# Side-chain replacements in a nanobody against a winged helix-turn-helix regulator

The target was a winged helix-turn-helix transcriptional regulator from Nitrospirota.

Target sequence: MLLGRRGTMRRVSLTPQQCAKMLRLIGDNTRFRIVQTLLSREQCVGDLVRIVKTSQPHVSHHLRVLREAGLVQGIREGQRIWYRLAPAVQEHLTGTKGEALDFGCCKISFSRTALVAKS

Starting nanobody, numbered sequentially along the chain: QVQLVESGGGSVQPGESLRLSCQASGRLAKFQLMAWYRQAPGKQRELVARIISAGLTEYGDSAWGRFTISRDNTRNTVYLQMTSLNVEDTAVYYCNGQVLLDSDPGGSAAYWGRGTQVTVSS

All structures and outcomes were computed, and none was measured by experiment.

## 1. Leucine 101 to phenylalanine

Changing leucine 101 to phenylalanine in the binder's CDR3 was predicted to weaken its hold on the target. The leucine had made no lasting contact, and the ring only grazed target Arg67. In CDR2, binder Ala54 lost its packing on target Ala69, and binder Leu56 on target Met22, suggesting a small shift in seating.

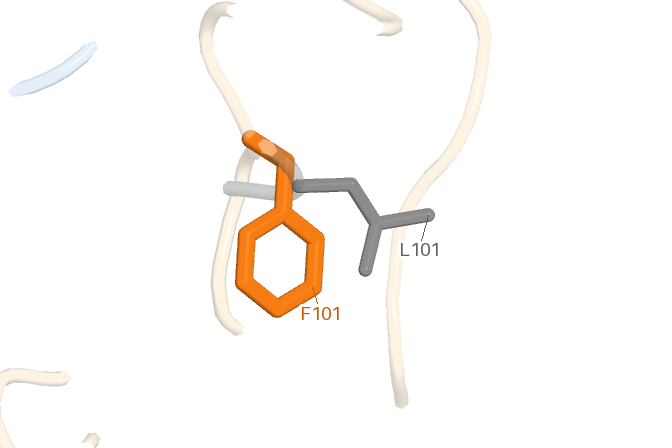
Leucine 101 to phenylalanine, with no target residue near enough to draw; close-ups show old side chains in gray, new ones in orange and target residues in blue. Here and below, any dashes link polar atoms that lie close in one sampled model; the text goes by what most predictions agree on, which may be fewer bonds.

## 2. Alanine 54 to glycine

When alanine 54 to glycine was applied in CDR2, modelled binding weakened sharply. The alanine had packed against target Ala69 and Leu71 and shared a backbone hydrogen bond with Ala69. The variant could not be placed reliably, perhaps because glycine removed the packing methyl group and loosened the loop.

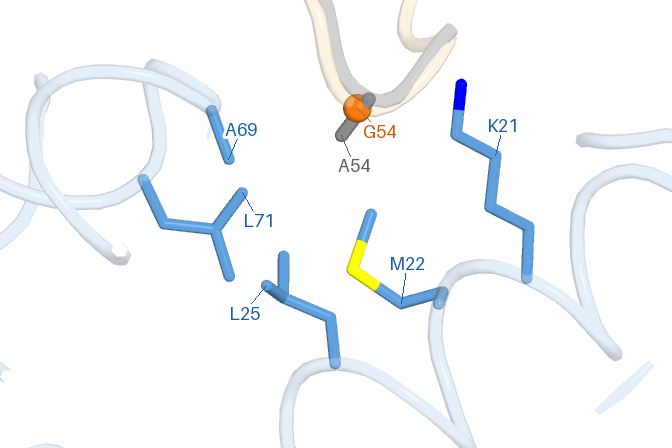
Alanine 54 to glycine, near target Met22, Ala69 and Leu71.

## 3. Isoleucine 52 to valine

For isoleucine 52 to valine, predicted binding showed a gain over the parent. Both CDR2 side chains rested on target Gly70. With valine, binder Leu56 also reached target Ala88, although binder Tyr59 lost a backbone hydrogen bond to target Arg10. The shorter side chain may have let CDR2 settle closer. This variant became the parent.

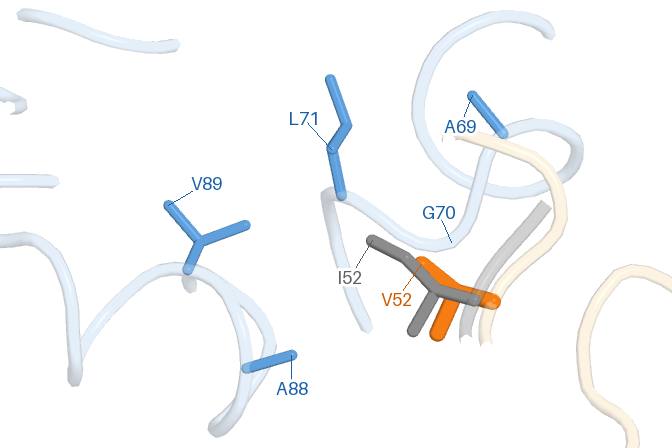
Isoleucine 52 to valine, near target Gly70, Leu71 and Ala88.

## 4. Glutamate 58 to phenylalanine

Against the parent, glutamate 58 to phenylalanine was predicted to give a much poorer binder. Despite lying near the like charge of target Glu91, this CDR2 glutamate had packed on target Pro87 and Ala88 and hydrogen-bonded to the Ala88 backbone. The ring touched target Met9, Ala88 and Glu91 but could not form that bond, a likely cost. Restored bonds from binder Tyr59 and Asp61 to target Arg10 did not compensate.

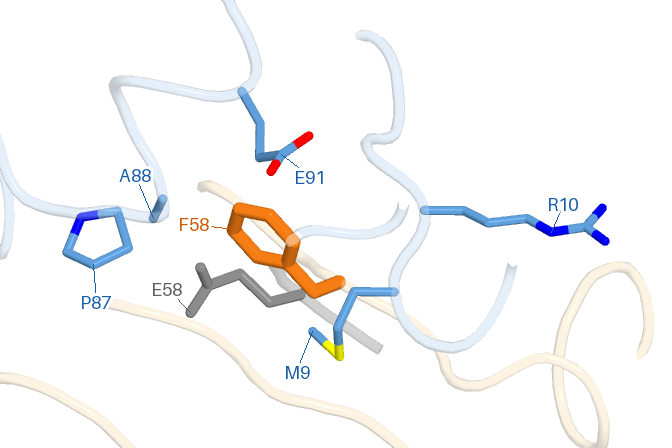
Glutamate 58 to phenylalanine, near target Met9, Pro87, Ala88 and Glu91.

## 5. Valine 52 to isoleucine and glutamate 58 to tyrosine

With valine 52 to isoleucine and glutamate 58 to tyrosine, the target was expected to be held more weakly. Isoleucine still rested on target Gly70, but binder Leu56 lost target Ala88, reversing the earlier gain. Tyrosine packed only on target Glu91, without glutamate's hydrogen bond. Either replacement could have contributed.

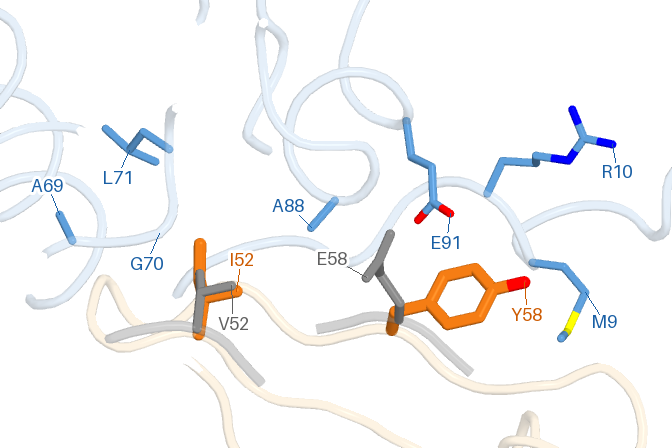
Valine 52 to isoleucine and glutamate 58 to tyrosine, near target Gly70, Ala88 and Glu91.

## 6. Glycine 106 to methionine

When glycine 106 to methionine was applied in CDR3, predicted binding stayed about the same. Glycine had only brushed the target, whereas methionine packed on the strand residues Gly74 and Ile81. Binder Asp104, however, lost its salt bridge to target Arg76, and the two effects may have cancelled. The parent was retained.

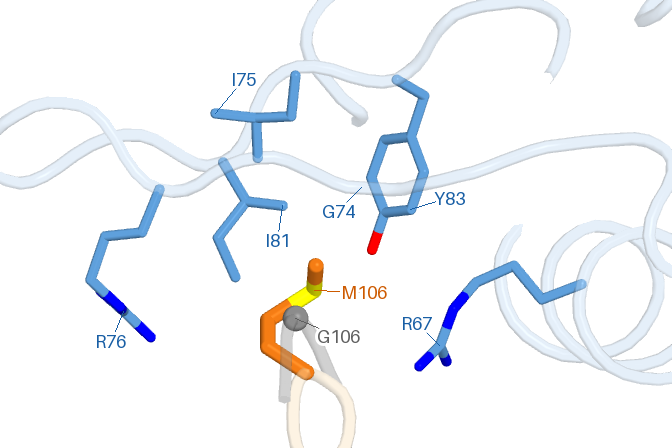
Glycine 106 to methionine, near target Gly74, Arg76 and Ile81.

## 7. Glutamate 58 to proline

For glutamate 58 to proline, computed binding fell far below the parent's. No dependable arrangement emerged. Proline could not reproduce glutamate's hydrogen bond to target Ala88, and its constrained backbone may also have distorted this end of CDR2.

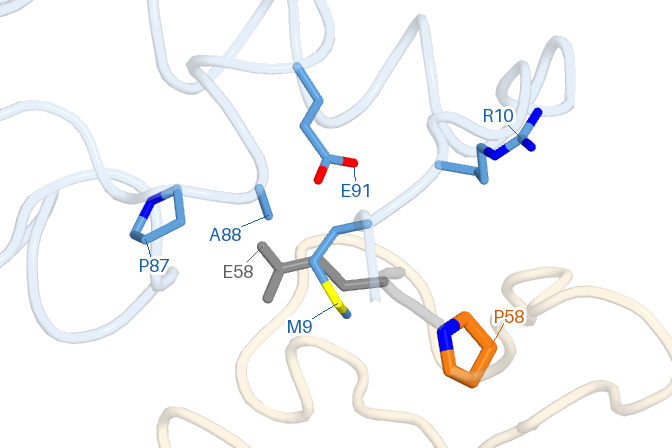
Glutamate 58 to proline, laid onto the parent's pose near target Pro87, Ala88 and Glu91.

## 8. Tyrosine 59 to phenylalanine

Against the parent, tyrosine 59 to phenylalanine was predicted to give a better binder. The CDR2 tyrosine had packed on target Val12. Phenylalanine instead made a backbone hydrogen bond to target Arg10, and the binder's framework residue Asp61 formed a salt bridge with the same arginine. Removing the hydroxyl may have let this segment align better with the target's N-terminal loop. The replacement was carried forward.

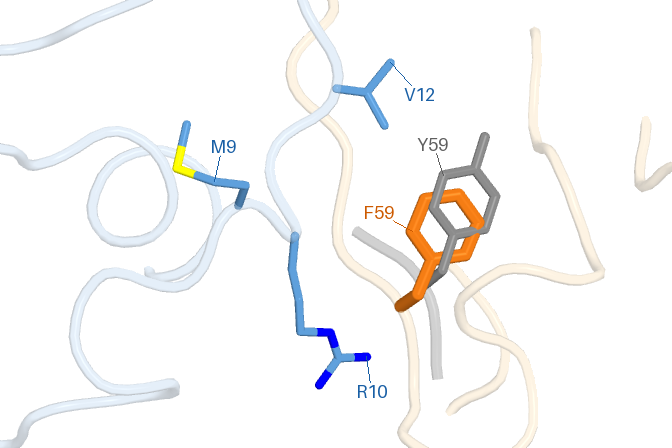
Tyrosine 59 to phenylalanine, near target Met9, Arg10 and Val12.

## 9. Glycine 55 to arginine and leucine 100 to phenylalanine

With glycine 55 to arginine and leucine 100 to phenylalanine, the modelled hold on the target was far weaker. Gly55 in CDR2 had skimmed target Leu14 and Gln18, while Leu100 in CDR3 had lain against the target helix at Arg64, Arg67 and Glu68. The variant's position was uncertain. Added bulk at either site could have prevented a fit.

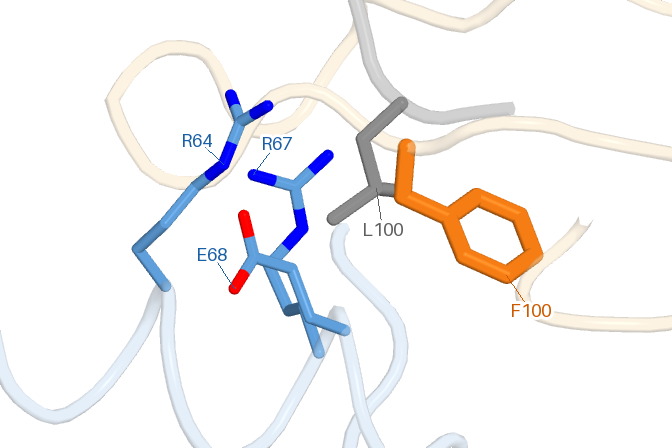
Leucine 100 to phenylalanine, laid onto the parent's pose near target Arg64, Arg67 and Glu68.

## 10. Leucine 56 to valine

When leucine 56 to valine was applied in CDR2, binding was predicted to weaken. Leucine had filled a largely hydrophobic pocket formed by target Leu14, Met22, Ala88, Val89, His92 and Phe103. Valine reached only Ala88 and Val89, apparently too short to fill the rest.

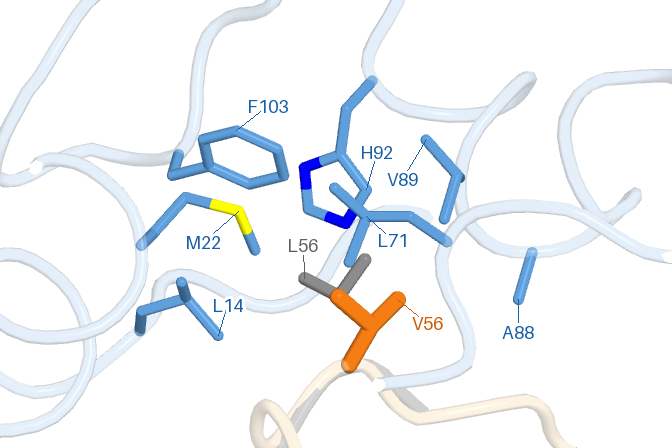
Leucine 56 to valine, amid target Leu14, Met22, Ala88, Val89, His92 and Phe103.

## 11. Serine 53 to arginine and proline 105 to glutamate

For serine 53 to arginine combined with proline 105 to glutamate, predicted binding exceeded the parent's. In CDR2, arginine kept serine's packing on target Ala69 and exchanged a backbone hydrogen bond to target Lys21 for one to the Ala69 backbone. In CDR3, glutamate gave up proline's backbone bond to target Arg67 and only grazed target Arg76 and Ile81. Binder Asp102 and Asp104 also lost their salt bridges to target Arg64 and Arg76.

A firmer CDR2 may have outweighed these losses, but the contacts did not clearly explain the gain, and neither replacement was tested alone. Both passed into the new parent.

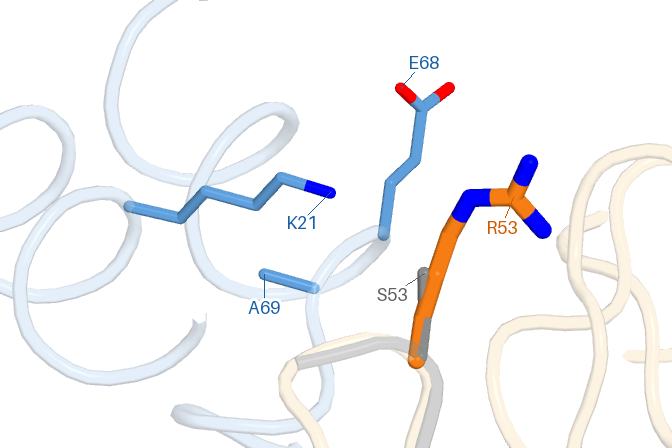
Serine 53 to arginine, near target Lys21, Glu68 and Ala69.

## 12. Leucine 56 to phenylalanine

Against the parent, leucine 56 to phenylalanine was predicted to give a far poorer binder. Leucine's packing in the target pocket gave way to an unresolved placement. The rigid ring was probably too large for the space, so hydrophobicity alone seemed insufficient.

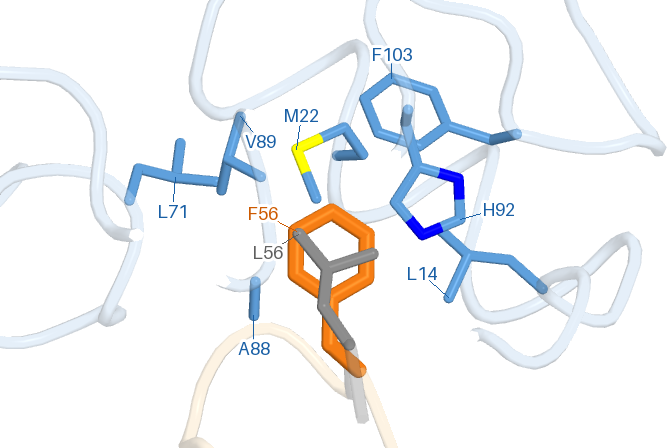
Leucine 56 to phenylalanine, amid target Leu14, Met22, Val89, His92 and Phe103.

## 13. Arginine 53 to methionine and leucine 101 to tryptophan

With arginine 53 to methionine and leucine 101 to tryptophan, the target was expected to be held much more weakly. In the parent, binder Arg53 had bonded to and packed on target Ala69, and binder Leu101 had made a backbone hydrogen bond to target Arg64. The variant yielded no reliable complex, and the effects of lost charge and added bulk could not be separated.

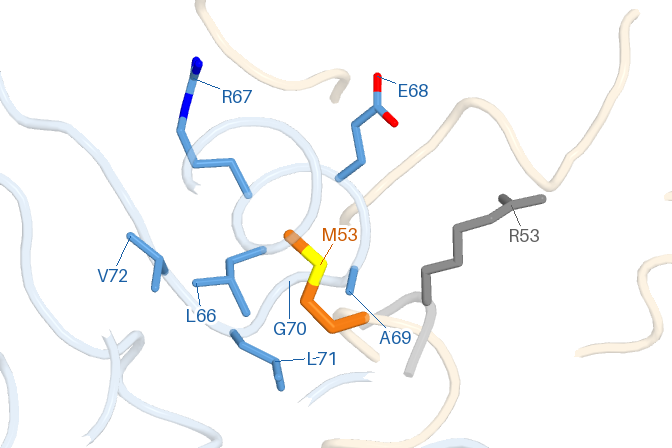
Arginine 53 to methionine, laid onto the parent's pose near target Glu68, Ala69 and Gly70.

## 14. Alanine 54 to glycine

When alanine 54 to glycine was applied to the current parent, modelled binding again fell steeply. Alanine had still packed on and hydrogen-bonded to target Ala69, and glycine again left the placement uncertain. The preference for alanine thus survived the replacements around it.

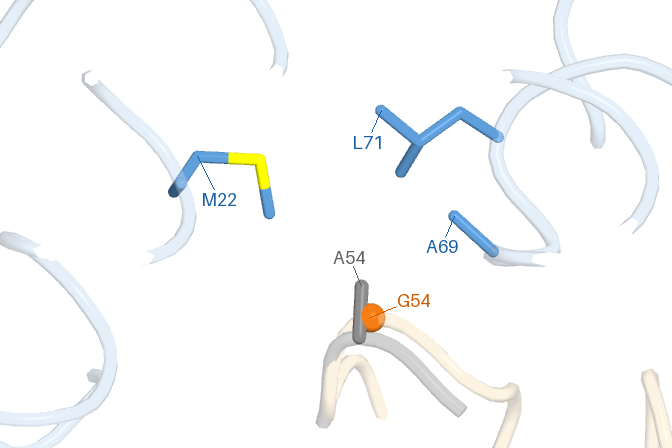
Alanine 54 to glycine, laid onto the parent's pose near target Met22, Ala69 and Leu71.

## 15. Arginine 53 to leucine

For arginine 53 to leucine, predicted binding showed a large loss relative to the parent. No trustworthy pose remained, although leucine could in principle have kept the backbone bond to target Ala69. Since serine had been tolerated and the methionine-bearing variant had also fared badly, this position may have favored polar side chains.

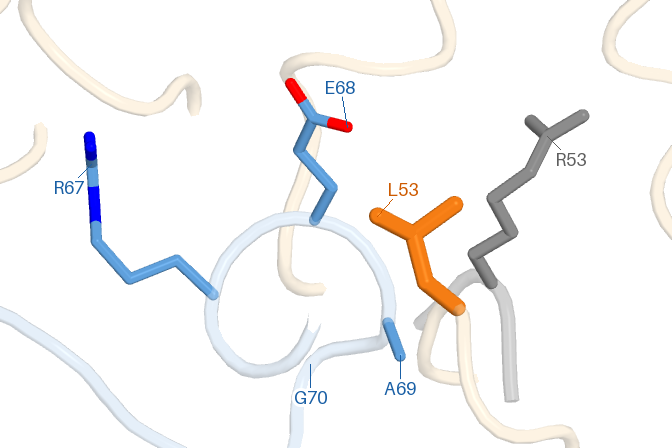
Arginine 53 to leucine, near target Arg67, Glu68 and Ala69.

## 16. Leucine 56 to methionine and leucine 101 to glutamine

Against the parent, leucine 56 to methionine together with leucine 101 to glutamine was predicted to give a much poorer binder. Without a settled pose, neither the pocket packing nor the bond to target Arg64 could be confirmed. Flexible, unbranched methionine may have fitted less snugly, but the glutamine could equally have been responsible.

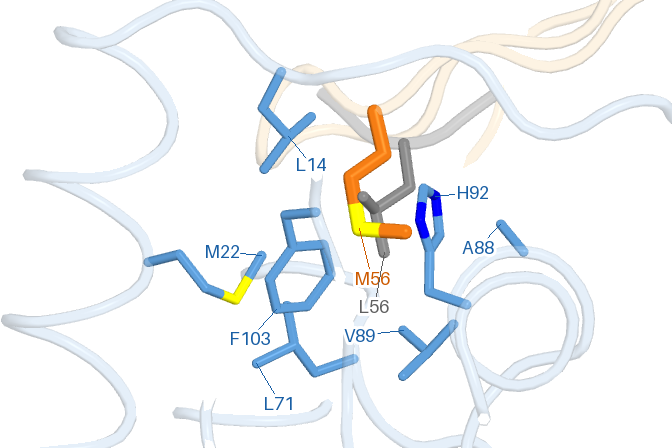
Leucine 56 to methionine, amid target Leu14, Met22, Val89, His92 and Phe103.

## 17. Threonine 57 to valine and aspartate 102 to serine

With threonine 57 to valine and aspartate 102 to serine, the computed hold on the target weakened. In CDR2, valine packed on target Val12, which threonine had only brushed. In CDR3, serine remained as marginal to target Arg64 as aspartate had been, but binder Leu100 lost its packing on that arginine. Removing a negative charge near Arg64 may have mattered, though it was not tested separately.

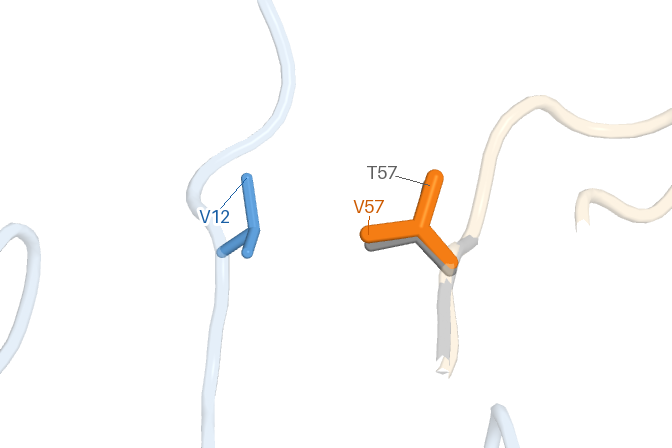
Threonine 57 to valine, beside target Val12.

## 18. Lysine 30 to threonine and valine 52 to threonine

When lysine 30 to threonine and valine 52 to threonine were applied, binding was predicted to weaken greatly. Lys30 in CDR1 had made no persistent contact, whereas Val52 had rested on target Gly70. The variant could not be positioned reliably. A hydroxyl in that nonpolar contact was a plausible cause, although an indirect effect from CDR1 remained possible.

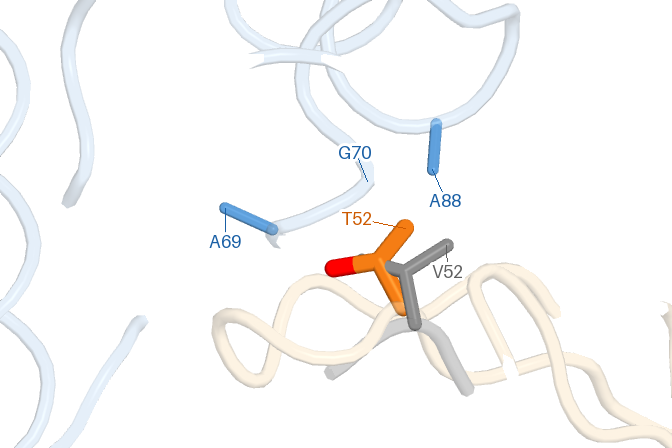
Valine 52 to threonine, near target Ala69, Gly70 and Ala88.

## What the predictions favored

The best design was variant 11, which carried isoleucine 52 to valine, serine 53 to arginine, tyrosine 59 to phenylalanine and proline 105 to glutamate. Its interface was modelled with confidence, and its predicted binding was far better than that of the starting nanobody.

Final sequence: QVQLVESGGGSVQPGESLRLSCQASGRLAKFQLMAWYRQAPGKQRELVARIVRAGLTEFGDSAWGRFTISRDNTRNTVYLQMTSLNVEDTAVYYCNGQVLLDSDEGGSAAYWGRGTQVTVSS

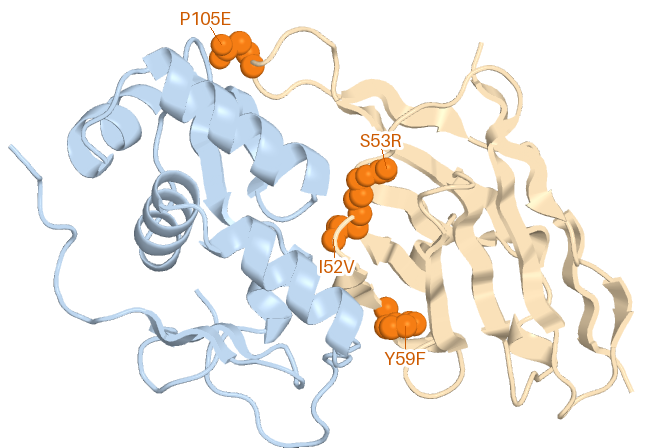
The final complex, with the target in pale blue, the binder in pale orange and the side chains that differ from the start as orange spheres.

The predictions favored a closely fitted CDR2. They preferred compact, nonpolar valine at binder position 52 against target Gly70, and polar arginine at 53 followed by alanine at 54 against target Ala69. Position 56 called for leucine in the target's hydrophobic pocket, and position 58 for glutamate beside target Pro87 and Ala88, despite the nearby like charge.

On one flank, binder Phe59, Asp61 and Trp64 engaged target Arg10. On the other, binder Gln32, Leu100 and Leu101 met the target helix from Arg64 to Glu68. The CDR3 salt bridges appeared dispensable, and extra packing at position 106 brought no net benefit.

The predictions argued against glycine at 54, hydrophobic residues at 53, shorter or aromatic side chains at 56, aromatics or proline at 58, and aromatics at 101. Throughout, this target appeared to reward an exact fit more than added bulk.